Design review of a minibinder against UPF0248 protein H5T46_05130

The binder covers a patch of UPF0248 protein H5T46_05130 where strands expose a phenylalanine, a methionine and a proline. Beside them lie a glycine turn and short helical stretches bearing histidine and arginine. All structures and outcomes here come from a structural model and are plausible predictions, untested by experiment.

Target sequence: MIKSKNPRDIINEIKWRGLSLEDCEIVYLHRGAPGDRKVVRATEVEKIEGGFMLIGGTMIPFHRILEIRFKGETVFERRRA

Starting binder, 67 residues: SDDDDDDDNAKIIVEKLIELIRRKKNNGSNDDDDDDDGDEDRKLQAYKDAAADYLGEEGLAAILSSL

Computed backbone of the complex, before any changes:
């Protein structure tokens, strides 16, 4: 069970507990993608730096993360307003 | 619509942006335009883009002009 609430801590918890990053999906805002969203697996996160995650050489801020799923269960979902 | 954890991320991003701009201005007193700033320039632009999410374009411009 993932205990962390925010995206940075969730990703770090999965890494530190030795859970499978392949089972973790991250949905983030990405202009130009269908629906302005992109889905990646946590295995694609190369590093975390400050308020960002590095994916494919691109720095993606954590506040653009809309949802994180782990083994098909939503463990983070940004409130829509 | 607010998440307290997002406020923490906003603070980190804005503070780091200010730090990067101040550091670049201090180096800008040097005589040379340095072409080794590719990573730092990319990082600076990423922080500007992210800060605009929180501040809006007008808020970002106000901070940049105040530094």
């Amino acid at each position: 069970m993932i205990k962390s609430k925010n995206p940075r801590d969730i990703i770090n918890e999965i890494k530190w507990r030795g859970l499978s990053l392949e089972d973790c999906e991250i949905v983030y805002l990405h202009r130009g993608a269908p629906g302005d969203r992109k889905v990646v697996r946590a295995t694609e996160v190369e590093k975390i730096e400050g308020g960002f995650m590095l994916i494919g050489g691109t720095m993606i801020p954590f506040h653009r993360i809309l949802e994180i799923r782990f083994k098909g269960e939503t463990v983070f979902e940004r409130r829509r307003a | 619509s607010d998440d307290d954890d997002d406020d923490d991320n906003a603070k980190i991003i804005v503070e780091k942006l200010i730090e990067l701009i101040r550091r670049k201005k201090n180096n800008g007193s040097n005589d040379d335009d340095d072409d080794d700033d590719g990573d730092e320039d990319r990082k600076l632009q990423a922080y500007k883009d992210a800060a605009a999410d929180y501040l809006g374009e007008e808020g970002l411009a106000a901070i940049l002009s105040s530094l």

The binder's first helix meets target Asn6, Arg8, Gly50 and Arg78, while its second runs from target Glu49 across Phe52, Met59 and Pro61 to His63 and Arg64. Every substitution is in the binder, and each step is compared with the parent sequence, the best design up to that point.

Step 1. D5R/A46L changes Asp5, which rests against target Asn6, and Ala46, which touches target Phe52 and Met59. The pair is predicted to weaken binding and is dropped. The model cannot place this variant reliably. Leucine may crowd the close fit, or arginine may be repelled by nearby positive charge on the target.

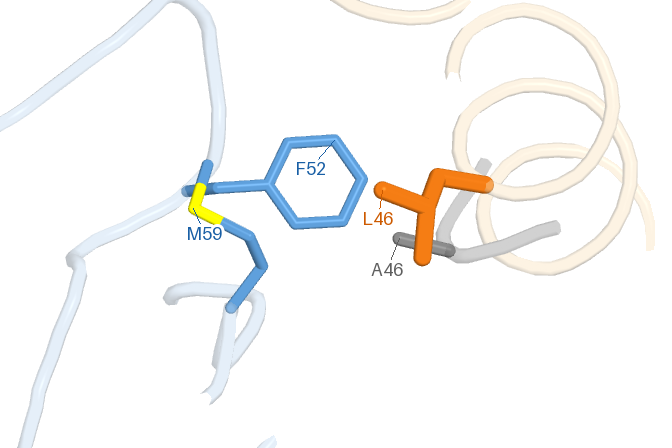
A46L beside target Phe52 and Met59, with the old side chain gray, the new one orange and target residues blue. Dashes in these pictures mark polar contacts in a single prediction; only those that persist from model to model count as bonds in the text.

Step 2. I12L replaces an isoleucine lying against target Gly50. Predicted binding is essentially unchanged, so Ile12 stays. Leucine makes the same contact, suggesting that either branched shape can cover this exposed stretch of backbone.

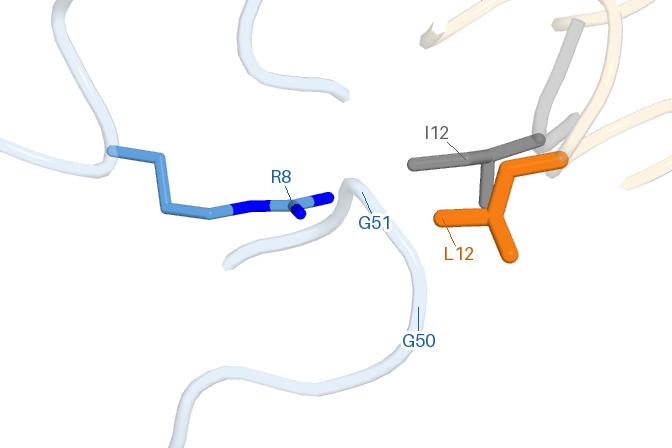
I12L with target Arg8, Gly50 and Gly51.

Step 3. N9D/I12A/A46I alters Asn9, hydrogen-bonded to target Arg8, along with Ile12 at target Gly50 and Ala46 at target Phe52 and Met59. Weaker binding is predicted, and the parent sequence stands. No dependable complex emerges. Altered hydrogen bonding, lost bulk at position 12 and added bulk at 46 could each contribute.

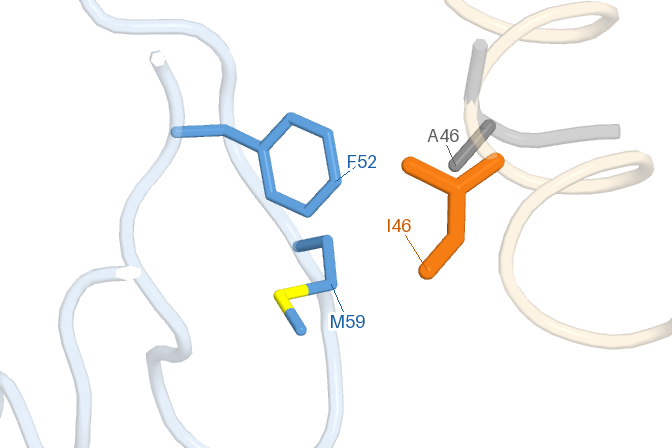
A46I with target Phe52 and Met59.

Step 4. S1Y/Y54N changes Ser1, which has no lasting target contact, and Tyr54, which leans on target His63 and hydrogen-bonds to it. This is predicted to weaken binding and is not kept. The variant's placement is uncertain, but asparagine probably cannot cover the histidine as an aromatic ring does.

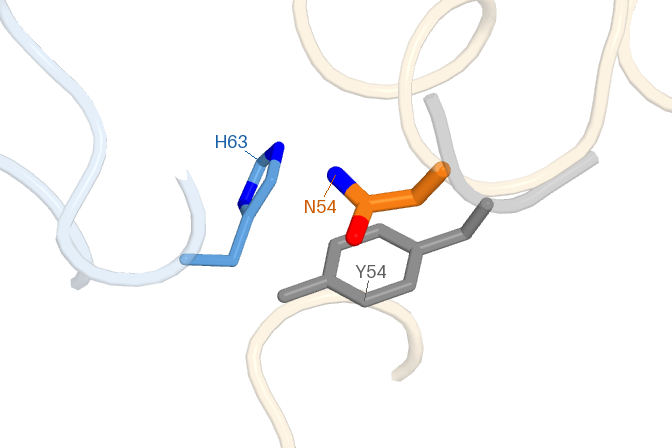
Y54N, overlaid on the parent complex, with target His63.

Step 5. S1K/D53Y pairs the free Ser1 with Asp53, which touches and hydrogen-bonds to target His63 and forms a salt bridge with target Arg64. The model predicts weaker binding, so both are discarded. It finds no convincing arrangement, plausibly because tyrosine brings bulk and no charge where a compact carboxylate served both partners.

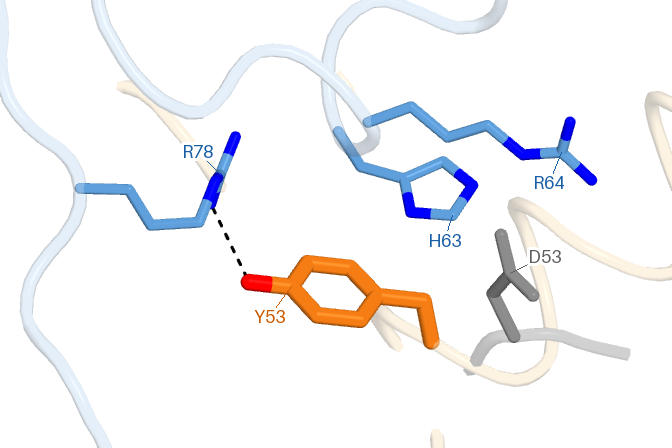
D53Y with target His63, Arg64 and Arg78.

Step 6. Y47H replaces a tyrosine that lies across target Phe52 and Met59. It is predicted to strengthen binding and enters the parent sequence. His47 keeps the Phe52 contact but gives up Met59. The smaller ring may let the helix settle more comfortably, though the contacts alone do not explain the gain.

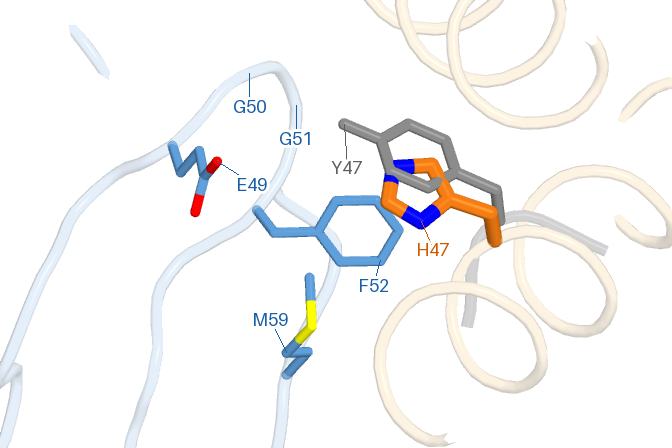
Y47H with target Glu49, Phe52, Met59 and the Gly50–Gly51 turn.

Step 7. D3S changes an aspartate with no steady partner on the target. Binding is predicted to stay about the same, and Asp3 is retained. Serine finds no partner either, so this charge seems to matter little.

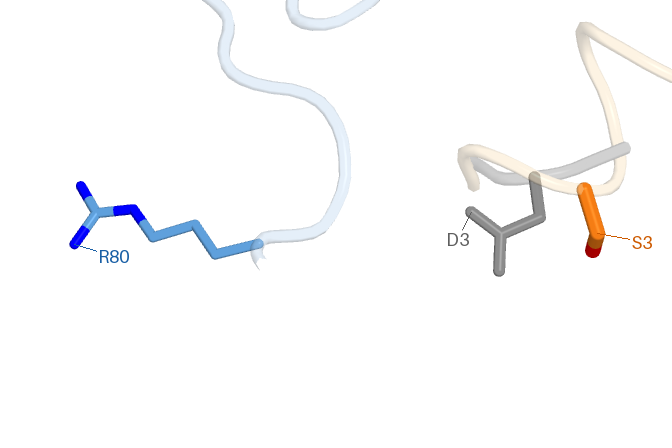
D3S with target Arg80.

Step 8. D53S, on its own, replaces the aspartate linking target His63 and Arg64. It is predicted to weaken binding greatly and is rejected. No reliable complex forms in the model. This isolates the importance of Asp53: serine is short and neutral, and presumably cannot maintain the paired polar contacts.

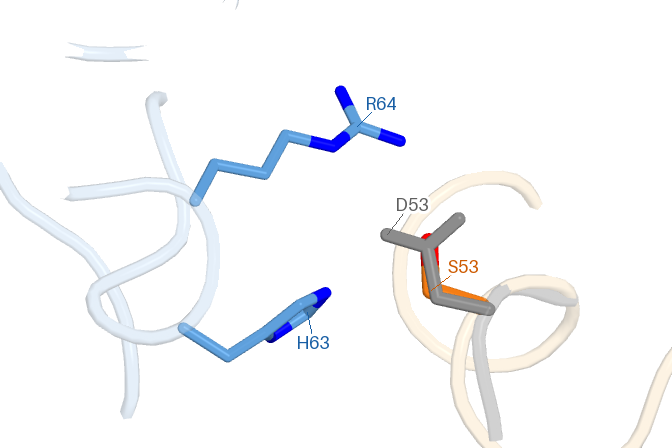
D53S, overlaid on the parent complex, with target His63 and Arg64.

Step 9. D2E/D53N changes Asp2, which only grazes target Lys5, and Asp53 at target His63 and Arg64. Predicted binding falls sharply, and neither is kept. The binder's position is unresolved. Asparagine has nearly aspartate's shape without its charge, which points to the lost salt bridge, although D2E may contribute.

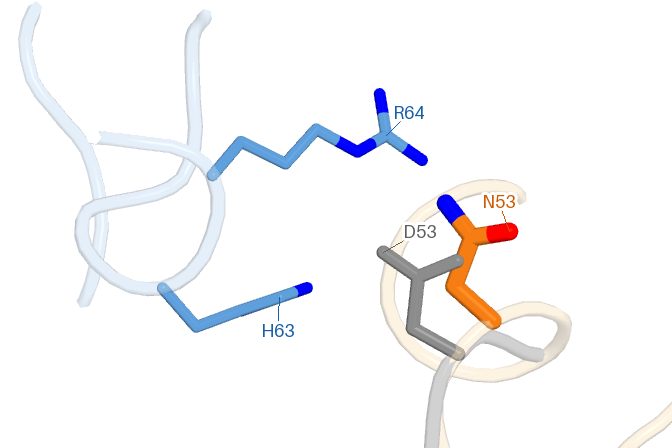
D53N, overlaid on the parent complex, with target His63 and Arg64.

Step 10. D6A/Y54K removes the salt bridge between Asp6 and target Arg78 and replaces the Tyr54 ring at target His63. Much weaker binding is predicted, leaving the parent sequence in place. The model offers no trustworthy placement. Losing an acid and gaining a lysine may both suit this arginine-rich region poorly.

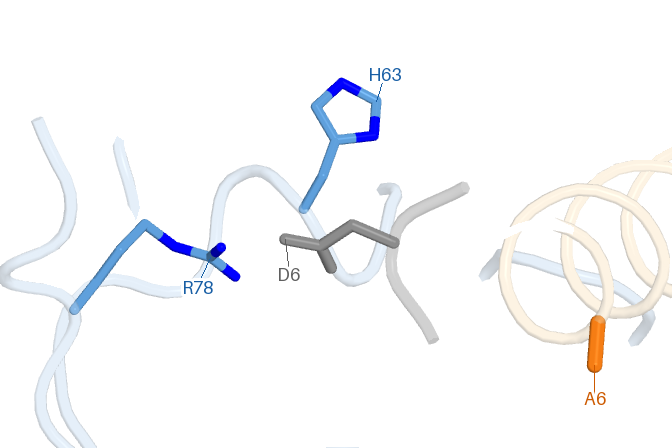
D6A, overlaid on the parent complex, with target His63 and Arg78.

Step 11. D3A/D53E changes the unpartnered Asp3 and lengthens the acid facing target His63 and Arg64. The pair is predicted to weaken binding severely and is set aside. Docking is again uncertain. Since position 3 tolerates serine, glutamate is the likelier cause: its extra methylene may misplace the charge.

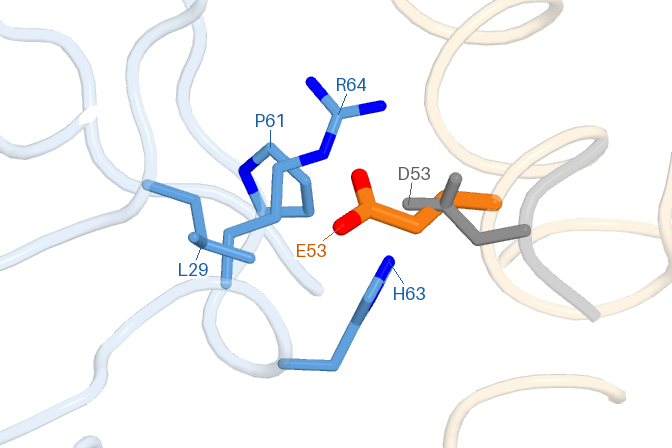
D53E, overlaid on the parent complex, with target Leu29, Pro61, His63 and Arg64.

Step 12. I13W/A46W replaces Ile13, against target Phe52, and Ala46, against target Phe52 and Met59. A large loss of binding is predicted, so neither is adopted. The model settles on no clear complex. Two indole rings probably overfill the space around Phe52, though their separate effects are unknown.

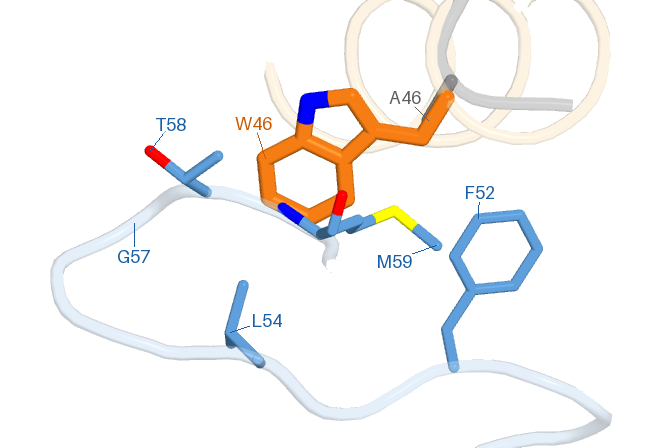
A46W, overlaid on the parent complex, with target Phe52, Leu54 and Met59.

Step 13. S1E/D53E alters the free Ser1 and the Asp53 link to target His63 and Arg64. This too is predicted to weaken binding greatly and is dropped. No credible placement results. Glutamate now fares badly with two different companions, supporting the inference that position 53 needs aspartate's length as well as its charge.

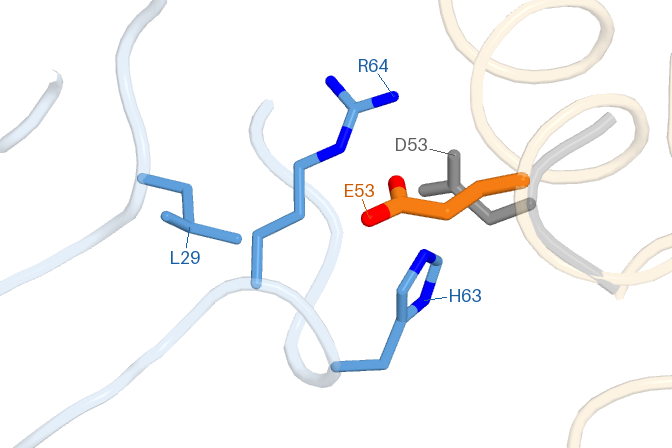
D53E, overlaid on the parent complex, with target Leu29, His63 and Arg64.

Step 14. D2Q/A51V changes Asp2, which brushes target Lys5, and Ala51, which has no steady target contact. Together they are predicted to strengthen binding, and both are carried forward. Gln2 rests against target Phe76 and hydrogen-bonds to the backbone of target Glu77 and Arg79. Val51 makes no steady contact, and a salt bridge from binder Asp49 to target Arg64 is lost. Glutamine's longer reach and its amide, which both donates and accepts hydrogen bonds, may explain the gain, but it is not tested alone.

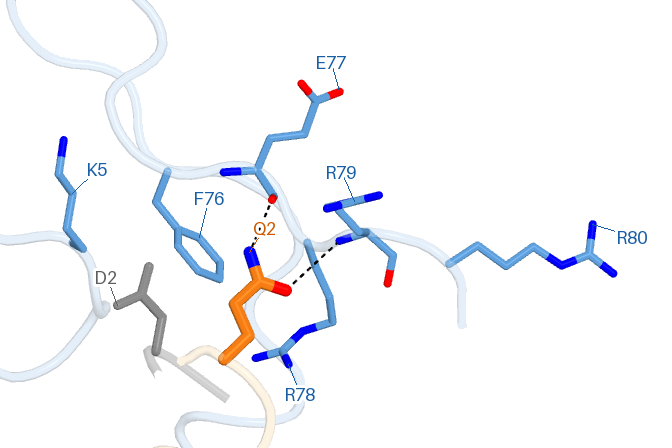
D2Q with target Lys5 and the segment from Phe76 to Arg80.

Step 15. K16G/E40I replaces Lys16 and Glu40, neither in regular contact with the target. Stronger binding is predicted, and this becomes the parent sequence. Neither new residue engages the target, so the contacts offer no explanation; the effect may lie within the binder's own fold.

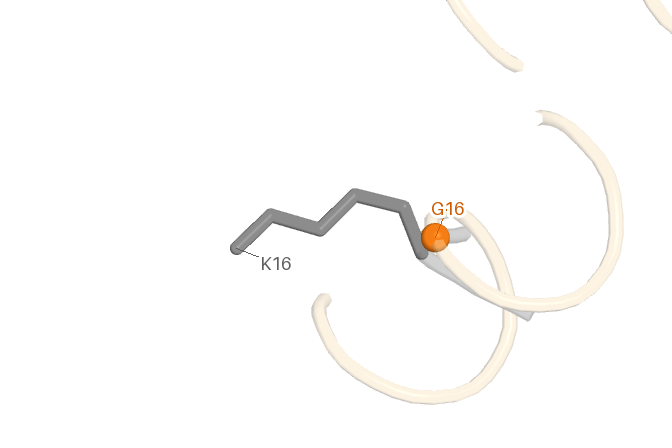
K16G, with no target residue close enough to draw.

Step 16. A10M/A52V/G59E changes Ala10, Ala52 and Gly59, all without lasting target contacts. The trio is predicted to strengthen binding and is kept. Met10 just reaches target His63, while Val52 and Glu59 stay clear. Binder Asp6 now also touches His63, but Asp53 no longer presses against it, Tyr54 loses its hydrogen bond to it, and Ala46 leaves target Phe52. The helices may have shifted into a better seat, with no single substitution clearly responsible.

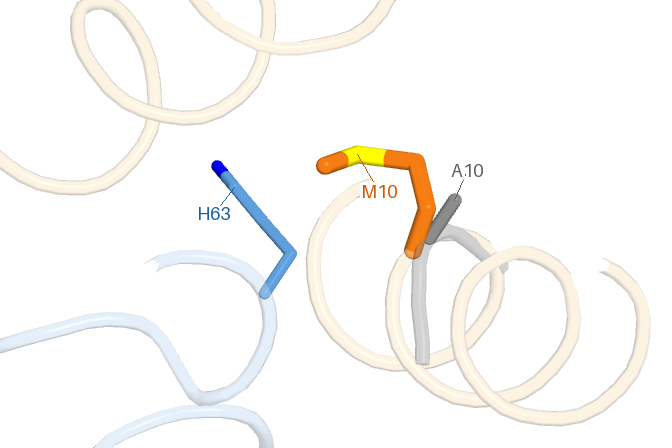
A10M with target His63.

Step 17. D37S changes a loop aspartate that makes no steady target contact. The model predicts no appreciable change in binding, so Asp37 remains. Serine is likewise unengaged, as expected this far from the interface.

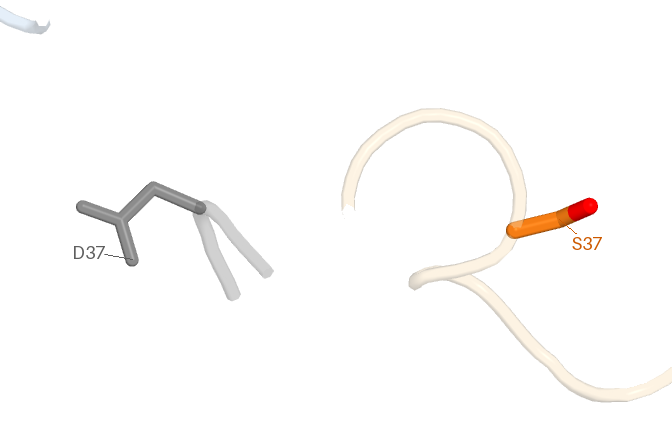
D37S, with the parent binder overlaid on the new complex and no target residue close enough to draw.

Step 18. D5Y/N9M/Y54L replaces Asp5 at target Asn6, Tyr54 at target His63, and Asn9, which by now touches target Gly51 and Phe62 and hydrogen-bonds to Arg8 and the Gly51 backbone. Binding is predicted to weaken greatly, and the parent sequence holds. Tyr5 touches target Asn6 and Pro7 and bonds to the Arg8 backbone, Leu54 still meets His63, and Met9 keeps only Phe62. Binder Ala46 and Asp53 regain their close contacts with target Phe52 and His63, while Asp6 loses His63 and Ile13 loses Gly51. The loss of Asn9's hydrogen bonds, which methionine cannot replace, is a plausible but unisolated cause.

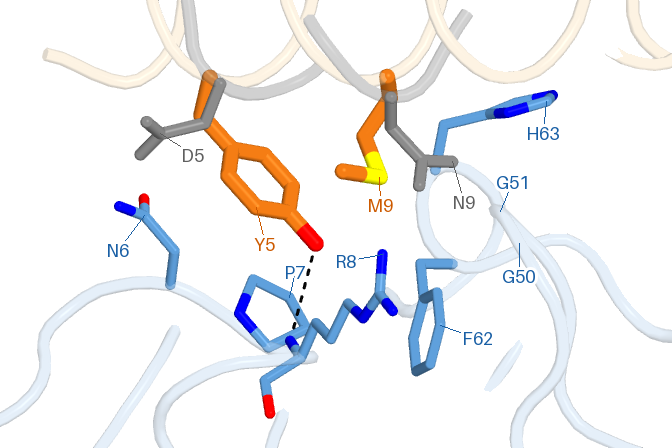
N9M and D5Y with target Asn6, Pro7, Arg8, Gly51, Phe62 and His63.

The best design is that of step 16, carrying D2Q/A10M/K16G/E40I/Y47H/A51V/A52V/G59E. It is predicted to bind far more strongly than the start, with a confidently modelled interface.

Final sequence: SQDDDDDDNMKIIVEGLIELIRRKKNNGSNDDDDDDDGDIDRKLQAHKDAVVDYLGEEELAAILSSL

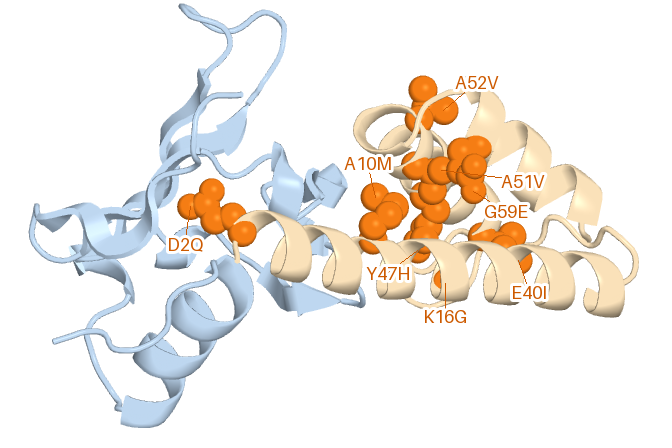
The final complex, with the target pale blue, the binder pale orange and side chains that differ from the start as orange spheres.

Against this target, the predictions most clearly favor aspartate at binder position 53, facing target His63 and Arg64; neutral, longer and bulkier replacements all fare poorly. Over target Phe52, Met59 and Pro61, they favor a low profile: binder Ala46 and Ala50, histidine rather than tyrosine at 47, and Ile13 alongside. Either isoleucine or leucine at binder position 12 covers target Gly50.

Around this center, the favored design uses binder Asn9 to bond with target Arg8 and Gly51, Gln2 to reach the target backbone at Glu77 and Arg79, and Tyr54 to cover His63. Binder Asp6 and Lys43 pair with target Arg78 and Glu49, respectively. The predictions argue against enlarging binder positions 13 and 46 or replacing Asp6, Asn9 or Tyr54, although that evidence comes only from combined substitutions.